Designing a minibinder against a Hyphomicrobiales single-stranded DNA-binding protein

Target, single-stranded DNA-binding protein: MAGSVNKVILVGYLGADPDVRQMNSGDTVVNMRIATSESWRDRQTGERKEKTEWHSVVIFNEGLAKIAEQYLKKGSKVYIEGQLQTRKWQDQNGNDRYTTEIVLKQYRGELVMLGGGSRDDDEGESRSSRGKQGNHQQQSAGVRDLDDEIPF

Starting binder: DDELLRAILSGEGSPEEVYRALRRLFRAARRNRTARQEAERFLYILMEEDPDNDIYYLYFIYKLDDAEDLSERALEALALDLFRLLIRFRAAQQ

Computed backbone of the complex, before any changes:
């Protein structure tokens, strides 16, 4: 334990409204996708280039989940601190798969809202789209519960 | 367990059989790492098959990190919650 750090810091924009779920246990969990971009000048052409990375962020911290539910929406700019978690698993064909999230655990992590909500003019991010190409997160804004009873 | 996965994806087996299998899955995951890895695999496969509910599958995966610390009551609650999700998913495929 001593001599290692697992901390991820992001400043970026939400690609969609947060997906928020409340469990029958009373736990609240949030999943959100955060875009970060960098730009540089192409050494060959001299043109400015941009690359966007999408990050899956999962919030188990109750207080921060509440803030995300109540105040964040598509295009919100945020600062977060969390931990990187990668898991290896084997799919039905026997192929190795790797899945990564940035996790804000209970009593850990930071979430700070930055600036006026949805549309600080960063190059290409809010103008280019709501992030649909790498993400099939088609969620309504709001909360879905597992309350429905099963008739058996 | 491939039999349980087939029960969910193909609609075989009674709801009671599915629930009992989910309880066994979580109990086994509480006891040892290999079983925990199998439960995680099961959940990831379902997350790919049912991506609209991926946040629930992620919740269950992360709950398994501390599976050995789960009380019997907490384990039963998790199994019931996952059961409700999967039965709804199975019904929607029919």
């Amino acid at each position: 334990m001593a001599g290692s750090v697992n901390k991820v810091i992001l400043v970026g924009y939400l690609g969609a409204d947060p997906d928020v779920r409340q469990m029958n246990s009373g736990d609240t969990v949030v999943n959100m996708r955060i875009a970060t971009s960098e730009s540089w000048r192409d050494r060959q052409t001299g043109e400015r280039k941009e690359k966007t990375e999408w990050h899956s962020v999962v919030i188990f911290n109750e207080g921060l989940a509440k803030i995300a539910e109540q105040y964040l929406k598509k295009g919100s700019k945020v600062y977060i601190e969390g931990q990187l978690q990668t898991r290896k698993w084997q799919d039905q064909n026997g192929n190795d798969r790797y899945t990564t999230e940035i996790v804000l655990k209970q009593y850990r992590g930071e979430l700070v809202m930055l600036g006026g909500g949805s549309r600080d003019d960063d190059e290409g991010e809010s103008r280019s789209s709501r992030g649909k190409q790498g993400n099939h997160q088609q969620q309504s804004a709001g909360v879905r519960d597992l309350d429905d009873e099963i008739p058996f | 367990d491939d039999e349980l996965l087939r029960a969910i994806l193909s609609g075989e087996g009674s709801p009671e059989e599915v629930y009992r299998a989910l309880r066994r899955l979580f109990r086994a995951a509480r006891r040892n790492r290999t079983a925990r890895q199998e439960a995680e695999r099961f959940l990831y496969i379902l997350m790919e098959e049912d991506p609209d509910n991926d946040i629930y599958y992620l919740y269950f995966i992360y709950k398994l990190d501390d599976a050995e610390d789960l009380s019997e009551r907490a384990l039963e609650a998790l199994a019931l919650d996952l059961f409700r999700l999967l039965i709804r998913f199975r019904a929607a495929q029919q």

All structures and binding outcomes here are computed estimates, and none has been measured.

Variant 1. The changes are E49->D + Y62->F + D65->N. Binder E49 grazes target Q92. Y62 packs against target F60, Q85, R87 and V103 and hydrogen-bonds to E101, while D65 forms a salt bridge with R87. Predicted affinity worsens sharply from the start. No reliable complex emerges, but removing both a hydrogen-bonding hydroxyl and the charge facing R87 is a plausible cause.

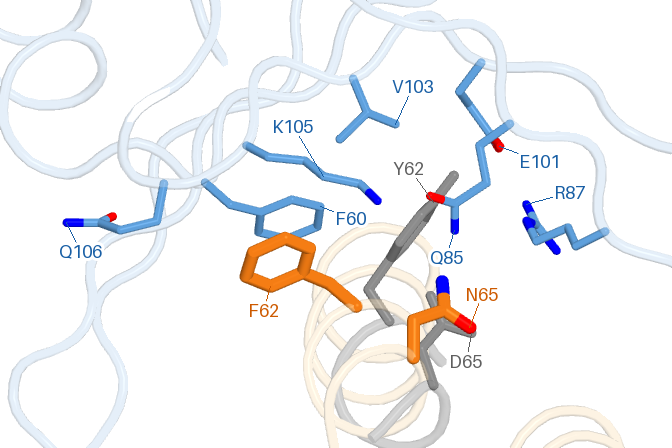
Y62->F and D65->N near target F60, R87 and E101, with old side chains gray, new ones orange and target residues blue. Each close-up shows one of several predicted models, with close polar atoms joined by dashes; the discussion ignores those that don't recur across predictions.

Variant 2. E40->F + Y62->F replaces another salt-bridge partner of target R87, in helix 3, and again alters the tyrosine bonded to E101. This form is predicted to perform far worse than the starting design. Its placement is uncertain. Y62->F is common to both setbacks, but each also removes an acid beside R87, so the hydroxyl cannot take sole blame.

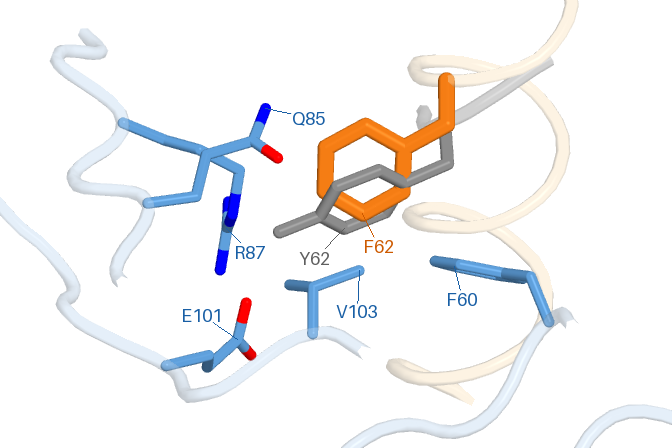
Y62->F beside target F60, Q85, R87, E101 and V103.

Variant 3. In P15->V + I55->S + D65->M, the proline rests on target F152, the isoleucine covers target D19, R21, V29, V30 and N31, and the aspartate pairs with R87. With these changes, affinity is expected to be much lower. V15 only brushes F152, S55 keeps just a hydrogen bond to D19, and M65 lies against Q85 and R87 without a charge. New hydrogen bonds from binder D52 and N53 to target R21 apparently cannot repay the lost packing and salt bridge.

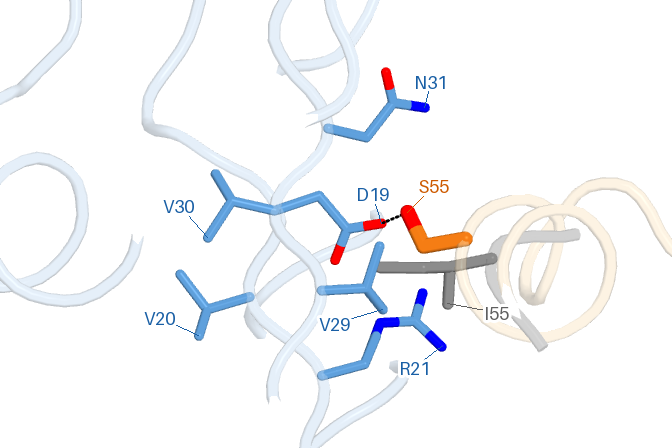
I55->S near target D19, R21, V29, V30 and N31.

Variant 4. I55->L + L80->R alters the same helix 4 contact with the target's strands, plus a helix 5 residue with no steady partner. This variant is predicted to bind more tightly, and it becomes the current lead. L55 covers the same five residues, and R80 makes no lasting contact. Binder Y62 gains a hydrogen bond to the target Q106 backbone but leaves Q85 and R87, D65 gains one to Q85, and Y59 loses one to S25. Leucine may seat the helix better, though neither change is tested alone.

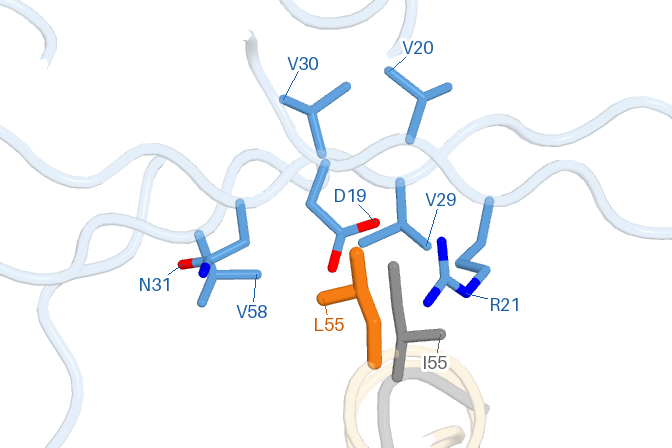
I55->L against target D19, R21, V29, V30 and N31.

Variant 5. Next comes E16->W + D65->Y + D81->Y. Binder E16 has no steady contact, D65 engages target Q85 and R87, and D81 hydrogen-bonds to the target's loop residue N24. This variant is predicted to bind far less tightly than the current lead. The model cannot place it reliably. Bulky rings may fit poorly where short acids made polar contacts.

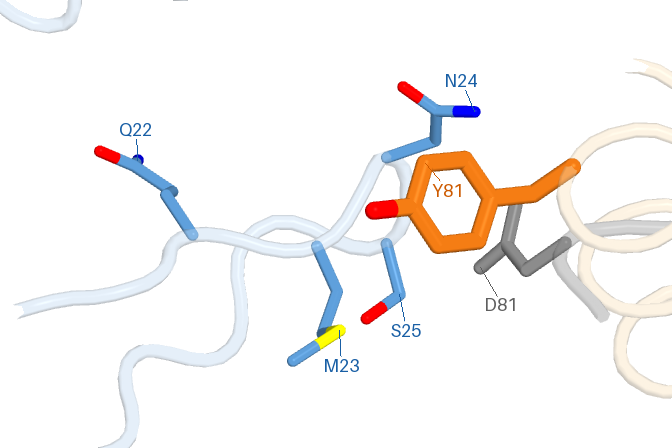
D81->Y near target M23, N24 and S25, with the variant laid onto the earlier design's pose.

Variant 6. E48->P + Y59->H changes a glutamate that lies against target W89 and pairs with R97, and a tyrosine that packs against target M23 and hydrogen-bonds to D27. On this prediction, binding would be much weaker. No dependable arrangement is found. Proline removes the charge and may distort helix 3, while histidine has less reach than tyrosine.

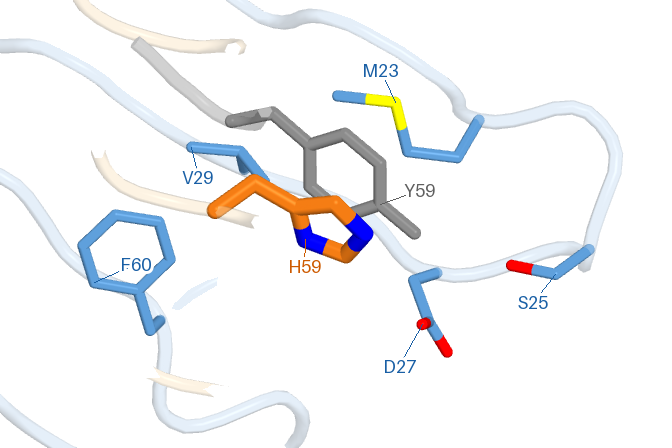
Y59->H near target M23, S25, D27 and V29.

Variant 7. E16->N + E48->Q + Y59->R revisits those contacts with target R97, M23 and D27, along with the unengaged binder E16. Computed affinity drops steeply. The binding mode is unresolved. Glutamine suits a helix but cannot form a salt bridge, and arginine, although it could pair with D27, may replace the ring's packing poorly.

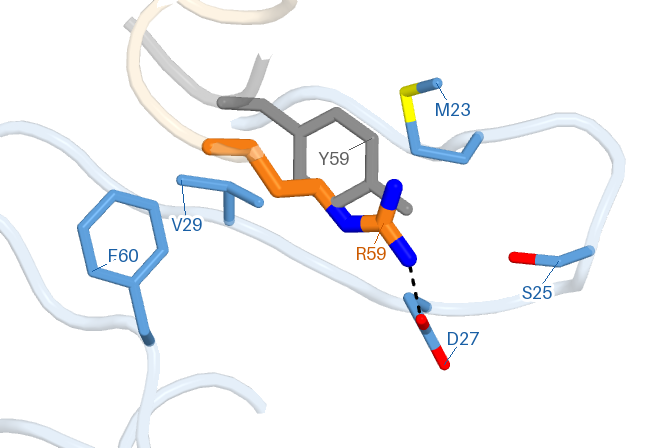
Y59->R near target M23, S25, D27 and V29.

Variant 8. E49->D + L55->Q shortens a glutamate at the fringe of target Q92 and replaces the leucine over V29 and its neighbors. In the model, this form fares far worse than the current lead. It finds no convincing position. Polar glutamine, like serine earlier, may suit this patch poorly, although E49->D also appears in variant 1 and could contribute.

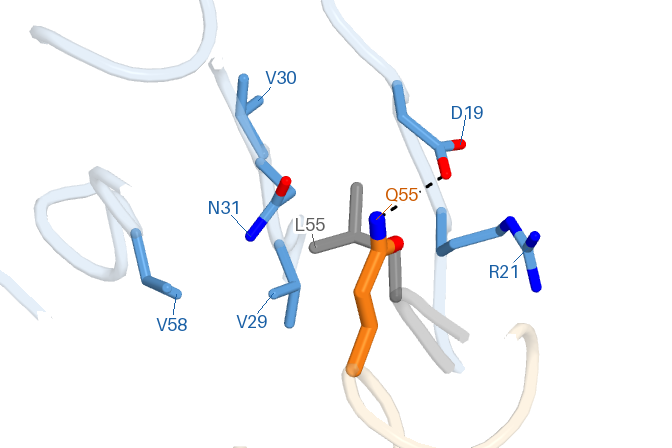
L55->Q near target D19, R21, V29 and N31.

Variant 9. With I61->Q + R80->E + R84->Q, the old isoleucine packs against target R87, R80 has no steady partner, and R84 skims target N24. Once these are in the sequence, expected affinity is much lower. No trustworthy complex shows why. Lost nonpolar cover for R87 may matter, as may extra negative charge near the target's acidic tail.

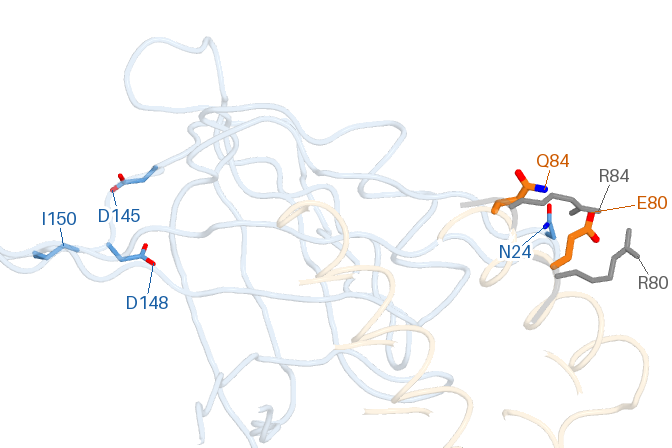
R84->Q and R80->E with target N24, D145, D148 and I150.

Variant 10. Y19->F + Y56->V changes a helix 2 tyrosine without steady contacts and a helix 4 tyrosine lying against target R21 and M23. The binder is expected to hold the target far less tightly. F19 stays unengaged and V56 touches the same two residues. Binder N53, L58 and Y59 gain contacts, but Y62 and D65 lose their hydrogen bonds to target Q106 and Q85. The smaller valine may let the helix shift.

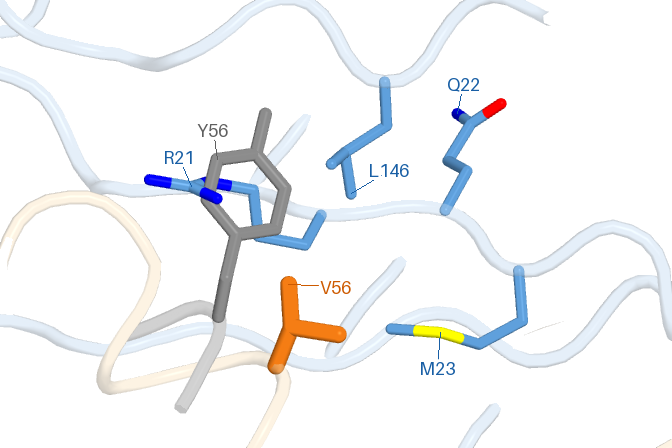
Y56->V beside target R21, Q22 and M23.

Variant 11. E40->A + Y56->R replaces a salt-bridge partner of target R87 and the ring against R21 and M23. The variant is modelled as binding far more weakly than the current lead. Its docking is uncertain. Alanine cannot pair with R87, and the new arginine may repel R21.

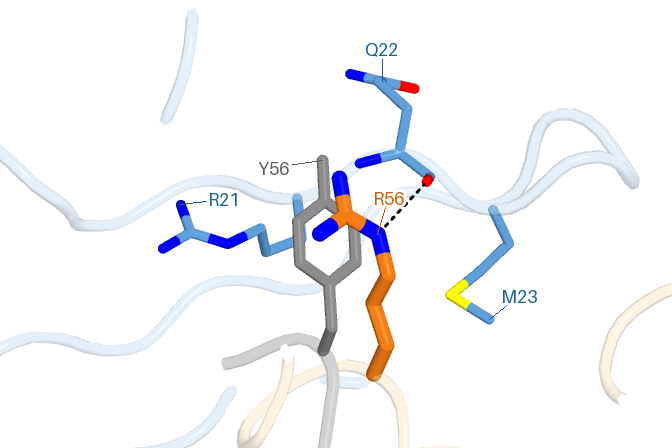
Y56->R beside target R21, Q22 and M23.

Variant 12. E48->K + Y56->F + Y59->R alters the partner of target R97 and both tyrosines touching M23. Binding is predicted to be much weaker, and no reliable structure results. Lysine puts a positive charge toward R97, a likely penalty. With two harsher changes alongside, this says little about phenylalanine at 56.

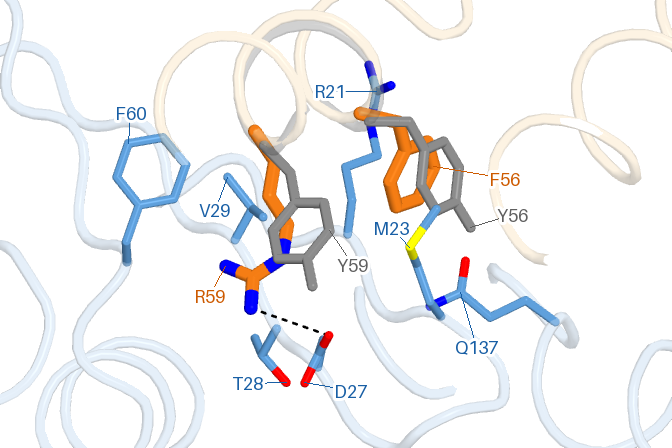
Y59->R and Y56->F near target R21, M23, D27 and V29.

Variant 13. E40->R + Y59->R changes the glutamate paired with target R87 and the tyrosine bonded to D27. Predicted affinity falls heavily. The complex is poorly defined, but attraction to R87 has probably become repulsion. Every variant carrying Y59->R also loses a salt bridge, so its own cost remains unknown.

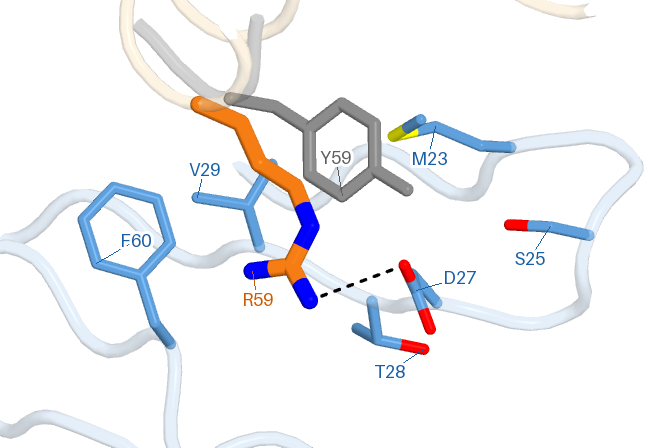
Y59->R near target M23, D27, T28 and V29.

Variant 14. E48->L + L55->V + Y59->W replaces the binder's contacts with target W89 and R97, the V29 patch, and M23 and D27. This form is expected to perform far worse than the current lead. The model settles on no clear fit. Nonpolar character alone seems insufficient: leucine lacks the charge, valine is shorter, and tryptophan is bulkier and has no hydroxyl.

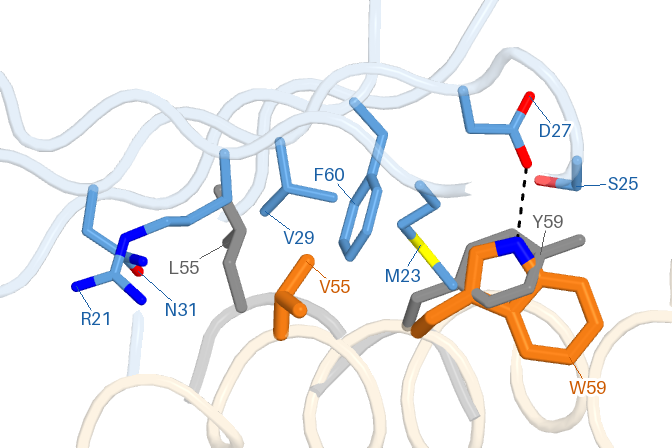
L55->V and Y59->W near target R21, M23, D27, V29 and N31.

Variant 15. In I45->L + D52->R + L58->R, the isoleucine packs against target W89 and Q92, the loop aspartate's backbone hydrogen-bonds to target R21, and the leucine lightly touches target V58, F60 and E101. With these changes, predicted affinity is higher, making this the current lead. L45 adds contact with D91, while R52 only grazes R21. R58 lies against F60, hydrogen-bonds to Q85 and forms a salt bridge with E101, despite nearby R87. Binder Y59 regains its bond to S25, but the K63, D65 and D81 links to target D27, Q85 and N24, respectively, disappear. R58 is the likeliest source of the gain, though it is not isolated.

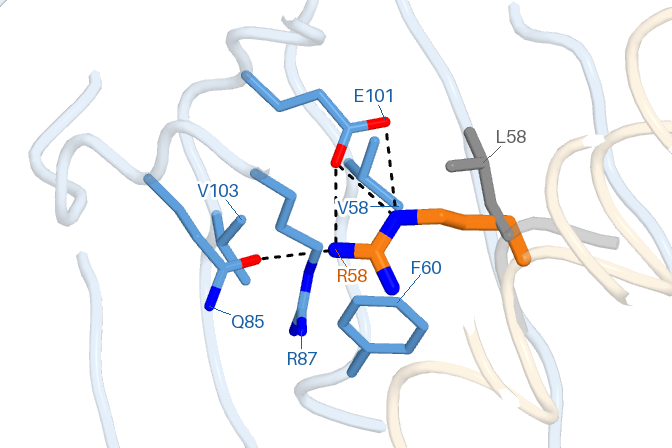
L58->R among target V58, F60, Q85, R87 and E101.

The best design overall is variant 15, carrying I45->L + D52->R + I55->L + L58->R + L80->R: DDELLRAILSGEGSPEEVYRALRRLFRAARRNRTARQEAERFLYLLMEEDPRNDLYYRYFIYKLDDAEDLSERALEALARDLFRLLIRFRAAQQ

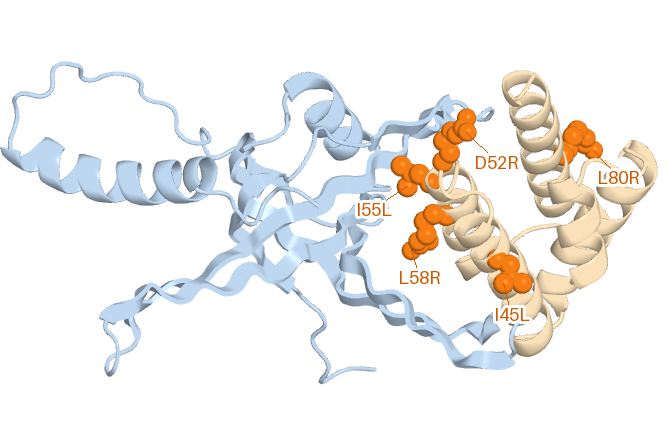
The whole final complex, with the target pale blue, the binder pale orange and side chains that differ from the start as orange spheres.

The predictions favor an interface carried by binder helices 3 and 4, lying mainly across the target's strands. They favor acids at binder 40 and 65 for target R87 and at 48 for R97, with arginine at 58 reaching E101 and Q85. Binder R41 hydrogen-bonds to the backbone of target Q90 and D91, and Y44 and L45 cover W89, although 41 and 44 were never varied. Helix 4 does best with leucine at 55 over the V29 patch, isoleucine at 61 against R87, and tyrosines at 56, 59 and 62, facing target R21 and M23, S25 and D27, and F60 and Q106, respectively.

The predictions disfavor neutralizing or reversing those acids, making 55 smaller or polar, and replacing the three tyrosines. Since every variant combines changes, these are patterns across variants rather than established effects of single residues.